# Reading the interface between a minibinder and a DUF433 protein

The target, a DUF433 domain-containing protein from Nostocaceae: MTSWQEHISINPQTCHGKPHITGTQVMVSVILDNIAEGLTFEEIVKDYPPLTLQDVQAAIAYAAQLTRKQELQISNQAEIESTFMTLTQQWREENRGVSSTNQMSMHPAYQQIIGMGEPVIPLLLRELEKKSGRWFWALKSIARVDPVPSQYRGNTKEMTKAWLEWGRQRGYQW

The starting binder, 74 residues long: SDLIDELQRAIRSLLRILESARKRAARLRRRMASGSDGGDSARAALRAAEKQIQDIKELIRIFAKVLRYFPQQQ

The predicted pose of the binder on its target:
Amino acid sequence: MTSWQEHISINPQTCHGKPHITGTQVMVSVILDNIAEGLTFEEIVKDYPPLTLQDVQAAIAYAAQLTRKQELQISNQAEIESTFMTLTQQWREENRGVSSTNQMSMHPAYQQIIGMGEPVIPLLLRELEKKSGRWFWALKSIARVDPVPSQYRGNTKEMTKAWLEWGRQRGYQW
Amino acid sequence: SDLIDELQRAIRSLLRILESARKRAARLRRRMASGSDGGDSARAALRAAEKQIQDIKELIRIFAKVLRYFPQQQ
């Protein structure tokens, strides 16, 4: 009864790739909207003749199981953020009074942040925005691109603007 | 029943997701209020976070309605 896989299809050619009841044009979102408006399962089936009660239940089960996937992603992100914050604190404490940019970026904690890879990009963008350090090398190393125009090299304010705009254009949120 | 259990677990998950979304929206509001980030991108990110909060609340209401359609558990 809770196996939605037989009832739900995702197909680029149908409903613009939105999840829908197999063999129909009825999207999962349409079913959920009707429930939100107060319709009973029987009323929904009557209003959308190809549907069965099992199709309605499958749409609900699908939506419920998507929330588990999203929660796992949030828990994973929280663990990544905790590790990142620990490393940035270590970097700050052990680089207090250091003026050399090369020494700062060669610090083991800085290198470990680079090693965390793409998942820390939004966190690095947040730290750049907060002006908590020179994170340009870490971003360049992880992203393997450099969005800073050459005329702005050495200008911390303009380099920060370039990286934050790059992040927004890529859909990162921080 | 399997569906009832899944819905109860989904509601608990949605409450945790809601808390996370509220924290994110609060961070965005603080940044905009302080002048650190006030552009069109910041406003779009805040609207997206607020939409996520409303969508989560609505889904909780939907799942709670579905739970009421089932016979009481013994």

The binder lays two helices against a mostly helical site. Its first helix follows the target from Ile60 to Ile74 and reaches toward Glu129 and Trp174, while its second meets a nonpolar patch that includes Leu32, Ile35, Ala36 and Phe41.

Every structure and binding outcome here is computed, not measured. Each mutant is built from and compared with the reference, meaning the best design so far. Mutated residues always belong to the binder, and the residues they contact belong to the target.

## The nonpolar face around Ile60

Q: The first mutant has isoleucine in place of Leu28, which has no steady contact, and alanine in place of Val66, which rests on Ile35, Phe41 and Ile60. Is predicted binding better, worse or the same?

A: Better, and this becomes the reference. Ile28 only grazes Gln173. Ala66 keeps Phe41 and Ile60, while the binder's Lys65 now reaches Ile35 and its Phe70 reaches Phe41. A smaller side chain may let the helix settle closer, though neither mutation is tested alone.

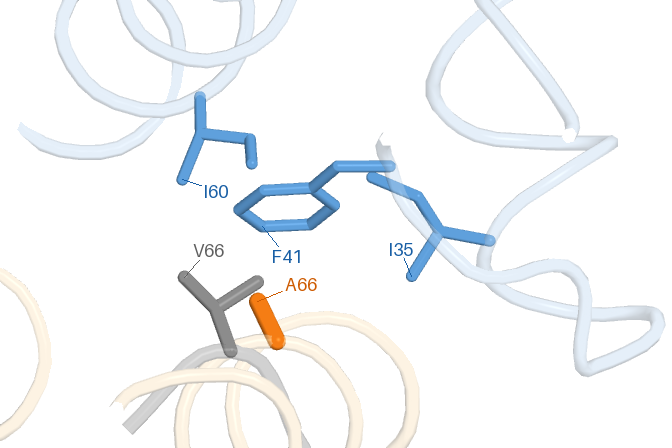
Alanine in place of Val66 near Ile35, Phe41 and Ile60, with the old side chain gray, the new one orange and target residues blue. Throughout, dashed lines are the polar contacts of just the one model drawn; the text follows the consensus of the predictions, so the two can differ.

Q: Leu7 lies against Ile60, and Phe63 against Ile60, Ala63 and Ala64. Would tryptophan in place of Leu7, with alanine in place of Phe63, be expected to raise or lower binding?

A: Lower it, sharply. The model finds no reliable placement for the binder. Tryptophan may crowd Ile60, alanine may leave a hollow where the ring sat, or both.

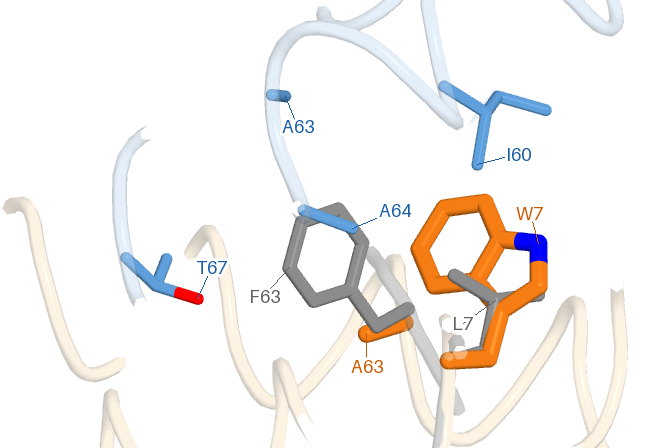
Tryptophan in place of Leu7 and alanine in place of Phe63, laid onto the earlier pose near Ile60, Ala63, Ala64 and Thr67.

Q: Consider phenylalanine in place of Ala10, which sits on Ala64, and tyrosine in place of Phe63, on the same nonpolar face. Does the modelled complex tighten or loosen?

A: It loosens greatly, with no dependable binding arrangement. The alanine pairing probably leaves little room for a ring, and tyrosine may bury a hydroxyl without a partner.

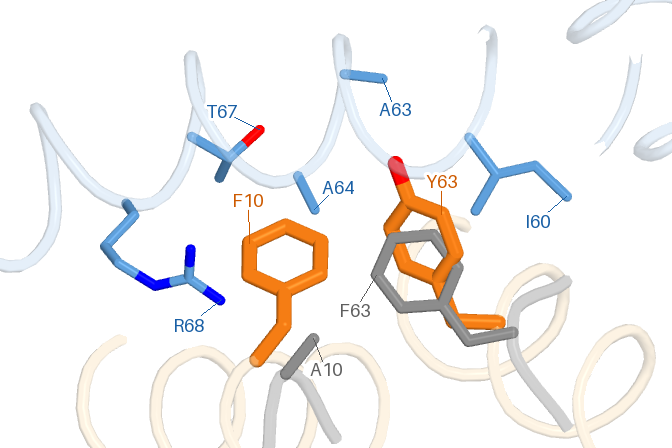
Phenylalanine in place of Ala10 and tyrosine in place of Phe63, near Ile60, Ala63, Ala64, Thr67 and Arg68.

## The surfaces around Trp174, Ala36 and Phe41

Q: Arg31 touches Glu129 and Trp174 and hydrogen-bonds to the latter's backbone, while Glu58 brushes Ala36. Should alanine in place of Arg31, with histidine in place of Glu58, be avoided?

A: Not necessarily; predicted binding is about level, and the reference stands. Ala31 has no lasting contact, and His58 skims Asp33 and Ala36. The arginine's interactions seem dispensable, unless histidine offsets their loss.

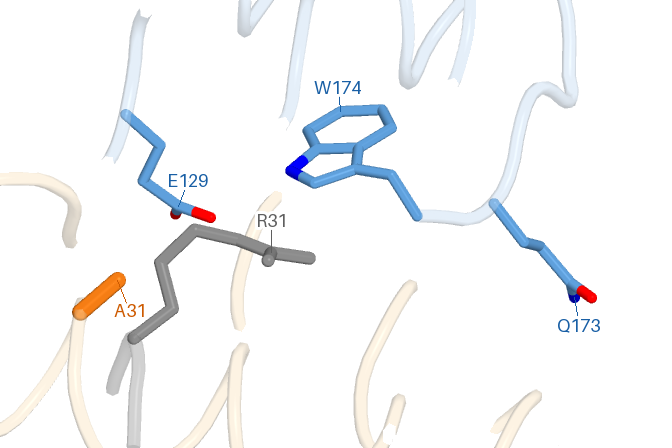
Alanine in place of Arg31, near Glu129, Gln173 and Trp174.

Q: Ser20 just reaches Ile74. Lys65 lies on Ile35 and Ala36 and hydrogen-bonds to the Ala36 backbone. With isoleucine in place of Ser20 and leucine in place of Lys65, is predicted binding better, worse or the same?

A: Better, so both mutations carry forward. Ile20 packs against Ile74, and Leu65 covers Ile35 and Ala36 without the hydrogen bond. Each puts a nonpolar side chain on nonpolar surface, which plausibly explains the gain.

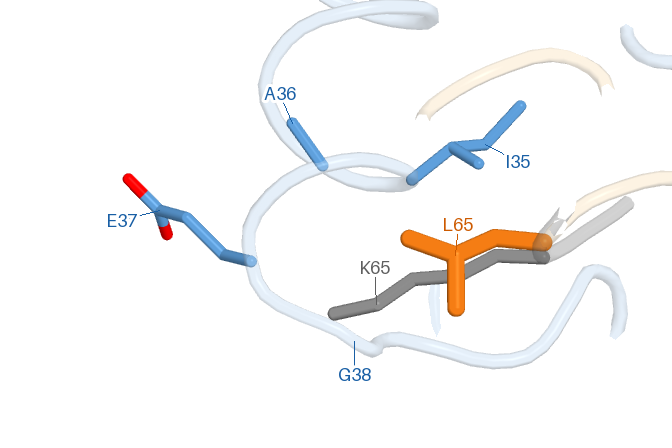
Leucine in place of Lys65, near Ile35, Ala36, Glu37 and Gly38.

Q: Tyr69 rests on Thr40 and Phe41, and Glu58 still brushes Ala36. Would asparagine in place of Tyr69, with histidine in place of Glu58, be expected to raise or lower binding?

A: Raise it, most likely, and the reference takes both. Asn69 keeps the tyrosine's neighbors and adds a hydrogen bond to the Phe41 backbone, a job that suits a short amide. His58 again makes only glancing contact. The new bond is an attractive explanation, but asparagine is never tested alone.

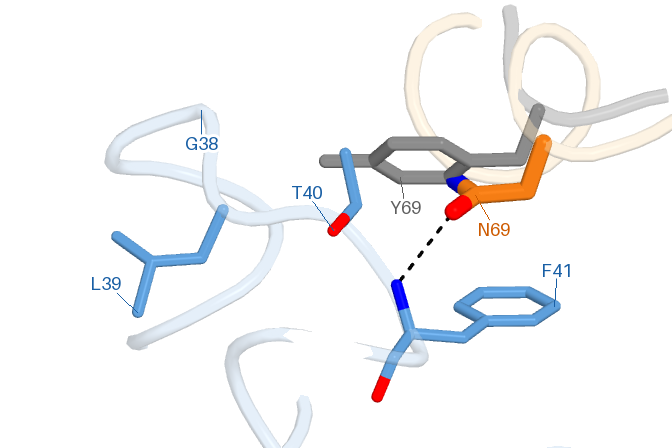
Asparagine in place of Tyr69, near Gly38, Leu39, Thr40 and Phe41.

Q: Arg31 now sits near the like charges of Arg126 and Lys130, and Ile62 nestles against Leu32, Ile35 and Ala36. Do serine in place of Arg31 and valine in place of Ile62 tighten or loosen the modelled complex?

A: Neither appreciably, and the reference stays. Ser31 loses touch with the target, Val62 keeps the isoleucine's partners, and the binder's His58 gains a hydrogen bond to Asp33. The patch seems to accept a slightly smaller branched residue, although relief of repulsion could mask a cost.

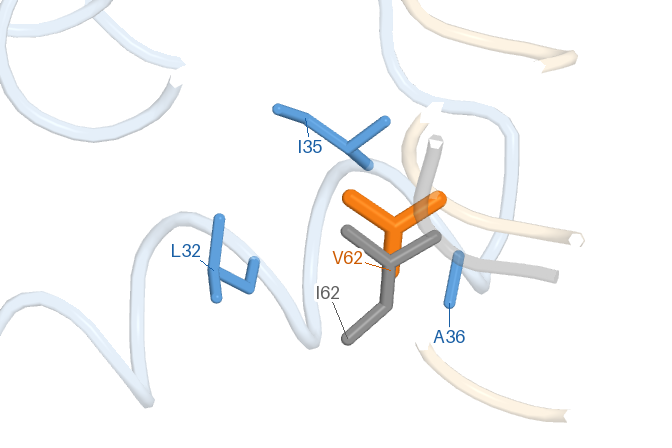
Valine in place of Ile62, near Leu32, Ile35 and Ala36.

Q: Arg31 remains near positive charges, Ala42 and Ala45 graze Trp174, and Leu59 grazes Thr67. Should a mutant with serine in place of Arg31, glutamate in place of Ala42, arginine in place of Ala45 and methionine in place of Leu59 be avoided?

A: No, predicted binding improves, and all four enter the reference. Ser31 and Glu42 make no steady contact, and Met59 brushes Leu32. Arg45 packs against Trp174 and Arg126, despite sharing the latter's charge. Its long side chain may gain useful surface while Ser31 eases repulsion, but the contributions cannot be separated.

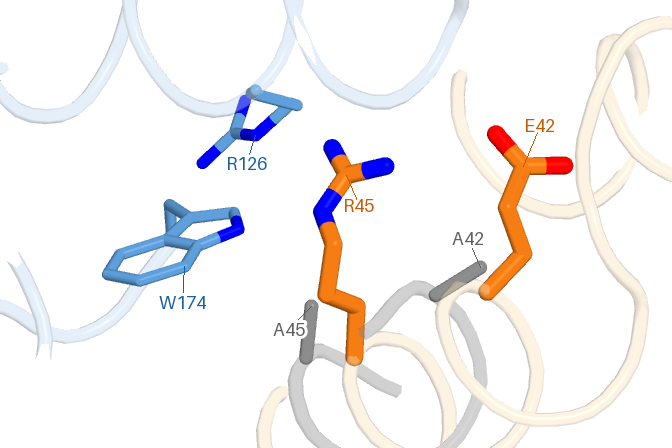
Arginine in place of Ala45 and glutamate in place of Ala42, near Arg126 and Trp174.

## The long target helix and its flanks

Q: Leu3 touches Gln57 and Ala61, and Ala66 touches Phe41 and Ile60. With proline in place of Leu3 and tryptophan in place of Ala66, is predicted binding better, worse or the same?

A: Much worse, with no trustworthy model of the complex. Tryptophan probably overfills a space that has held valine and alanine. Proline may also disturb the start of the binder's first helix.

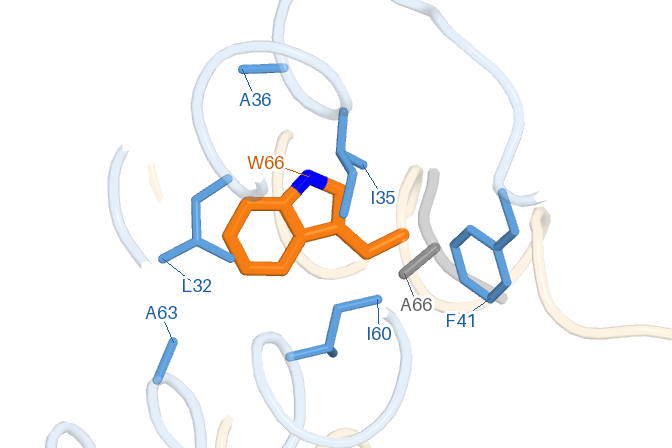
Tryptophan in place of Ala66, near Leu32, Ile35, Ala36, Phe41, Ile60 and Ala63.

Q: Ser13 touches and hydrogen-bonds to Glu71, whereas Asp40 has no regular partner. Would alanine in place of Ser13, with proline in place of Asp40, be expected to raise or lower binding?

A: Neither, most likely, so the reference holds. Ala13 still touches Glu71, and Pro40 stays clear of the target. The serine's hydrogen bond appears to matter little when another small residue fills the spot.

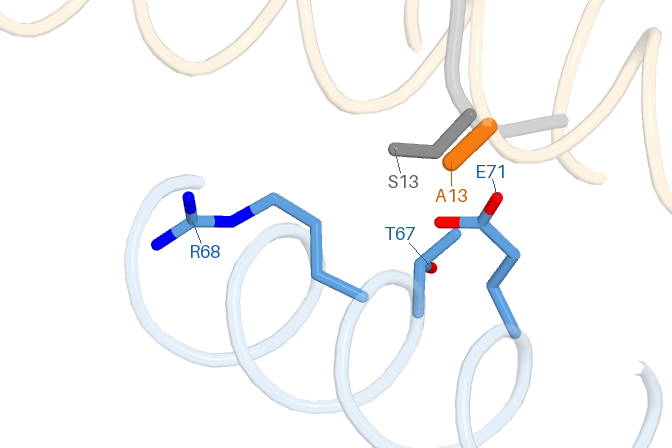
Alanine in place of Ser13, near Thr67, Arg68 and Glu71.

Q: Glu6 hydrogen-bonds to the Thr2 backbone, and Gln52 skims Ile74. Do threonine in place of Glu6 and leucine in place of Gln52 tighten or loosen the modelled complex?

A: Neither to speak of, and they are not kept. Thr6 gives up the bond and just reaches Ala64, while Leu52 settles against Ile74. Gain and loss may cancel, or both may be minor.

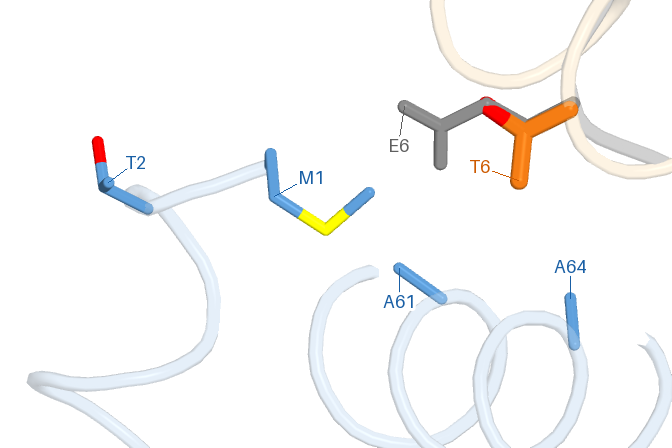
Threonine in place of Glu6, near Met1, Thr2, Ala61 and Ala64.

Q: Asp2 touches Met1 and hydrogen-bonds to its backbone, and Asp37, in the binder's loop, touches Lys130. Should glutamate in place of both Asp2 and Asp37 be avoided?

A: Not necessarily; the prediction is roughly neutral and the reference is unchanged. Neither glutamate holds a steady contact, suggesting that these outlying interactions contribute little.

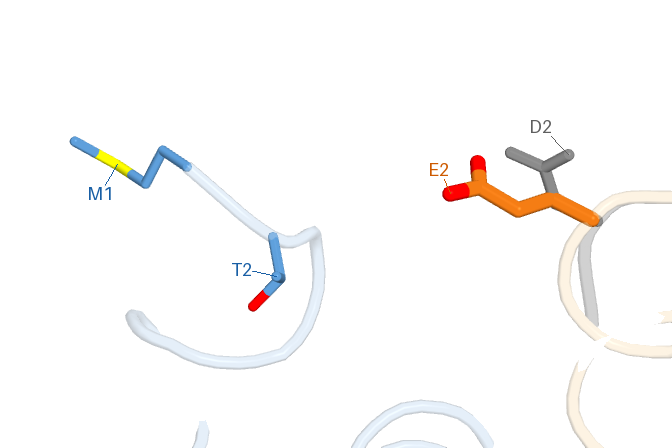
Glutamate in place of Asp2, near Met1 and Thr2.

Q: Asp2 bonds to Met1, and Arg45 lies against Arg126 and Trp174. With tyrosine in place of Asp2 and proline in place of Arg45, is predicted binding better, worse or the same?

A: Worse. Tyr2 loses Met1, Pro45 keeps only Trp174, and the binder's Arg27 slips off Met85. Since losing Met1 is tolerated in the glutamate mutant, proline is the likelier cause, offering less surface and perhaps distorting the helix.

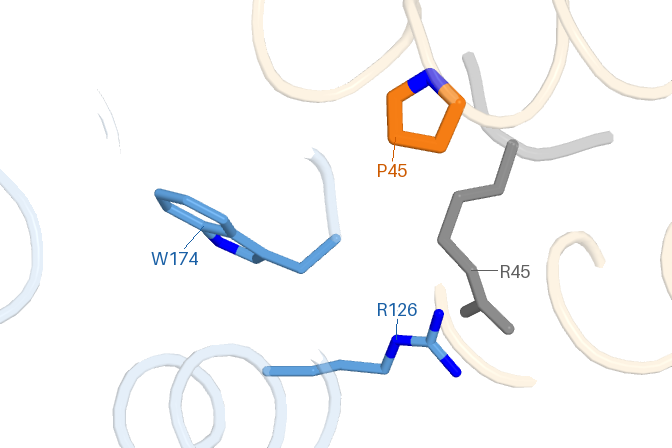
Proline in place of Arg45, near Arg126 and Trp174.

Q: Ser13 bonds to Glu71, and Ala66 fits against Phe41 and Ile60. Would phenylalanine in place of Ser13, with arginine in place of Ala66, be expected to raise or lower binding?

A: Lower it, severely; the model cannot place the binder with confidence. Both mutations add bulk where small residues serve, and arginine would also push a charge into a nonpolar patch. Either could be responsible.

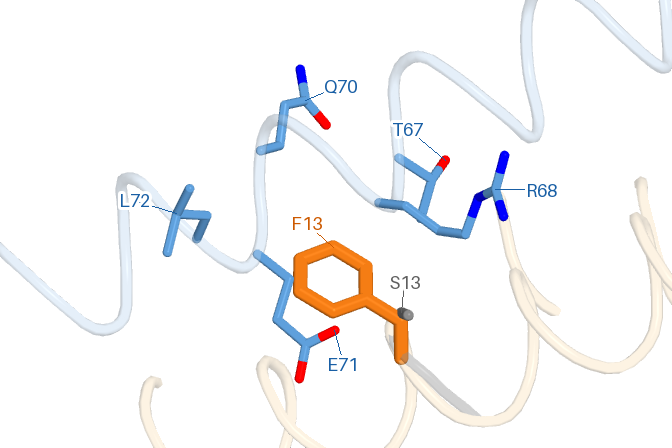
Phenylalanine in place of Ser13, laid onto the earlier pose near Thr67, Arg68, Gln70, Glu71 and Leu72.

Q: Leu14 rests on Thr67, and Ser41 grazes Glu129 and Trp174. Do phenylalanine in place of Leu14 and alanine in place of Ser41 tighten or loosen the modelled complex?

A: They loosen it. Phe14 reaches Gln70 as well as Thr67, and Ala41 brushes only Glu129. Elsewhere, the binder's Ile20 loses Ile74 and its Phe63 loses Ile60, so the new ring may be wedging the surfaces apart.

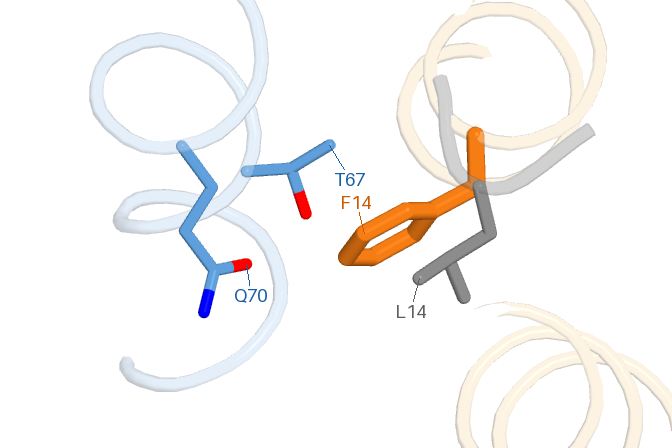
Phenylalanine in place of Leu14, near Thr67 and Gln70.

Q: Arg9 sits near the like-charged Arg68, and Ile20 lies on Ile74 and Ser75. Arg27 forms a salt bridge with Glu81 and touches Met85, and Arg61 hydrogen-bonds to the Ala36 backbone. Should asparagine in place of Arg9, phenylalanine in place of Ile20, leucine in place of Arg27 and tyrosine in place of Arg61 together be avoided?

A: Yes, predicted binding drops. Asn9 and Leu27 have no lasting contacts, Phe20 extends to Ala78, and Tyr61 rests on Ala36 without the hydrogen bond. The lost polar interactions may outweigh the added packing, though no single mutation can be blamed.

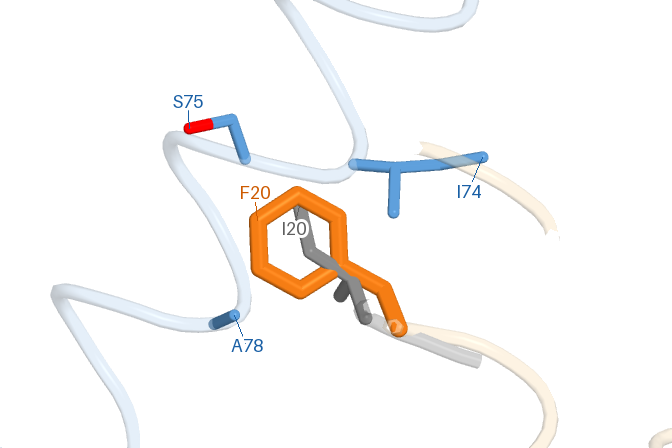
Phenylalanine in place of Ile20, near Ile74, Ser75 and Ala78.

## What the target asks of a binder

The best design is the reference that introduced Ser31, Glu42, Arg45 and Met59, and it also carries Ile20, Ile28, His58, Leu65, Ala66 and Asn69. It is predicted to bind far better than the start, through a confidently modelled interface.

Its sequence: SDLIDELQRAIRSLLRILEIARKRAARIRRSMASGSDGGDSERARLRAAEKQIQDIKHMIRIFALALRNFPQQQ

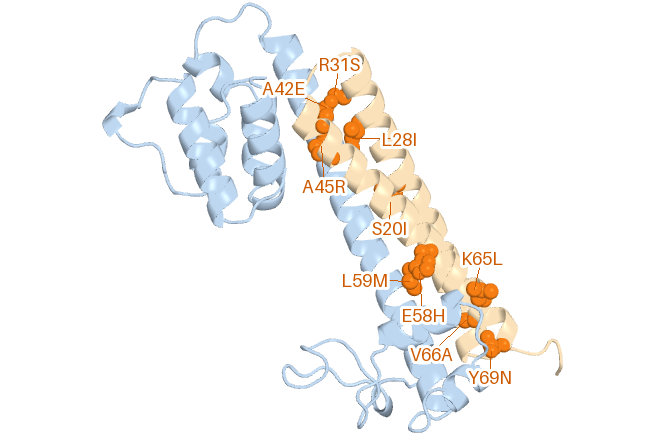
The whole final complex, with the target pale blue, the binder pale orange and side chains that differ from the start as orange spheres.

The predictions favor a closely fitted nonpolar core. The binder's Leu7 and Phe63 cover the target around Ile60, while isoleucine or valine at binder position 62 and leucine at 65 cover Ile35 and Ala36. Binder positions 10, 13 and 66 suit small side chains, and Leu14 and Ile20 supply moderate bulk against the target's Thr67 and Ile74.

Around that core, the favored design pairs its Arg16 with Glu71 and its Arg27 with Glu81, bonds Arg61 and Asn69 to the target's backbone, and lays Arg45 on Trp174. The contacts made by the binder's Asp2, Arg31 and Asp37 look expendable.

The predictions argue against large residues at binder positions 7, 10, 13 and 66, a ring at 14, replacing Phe63, and proline at 3 or 45. Each warning comes from mutations made together, so it is firmer for the combination than for any one position.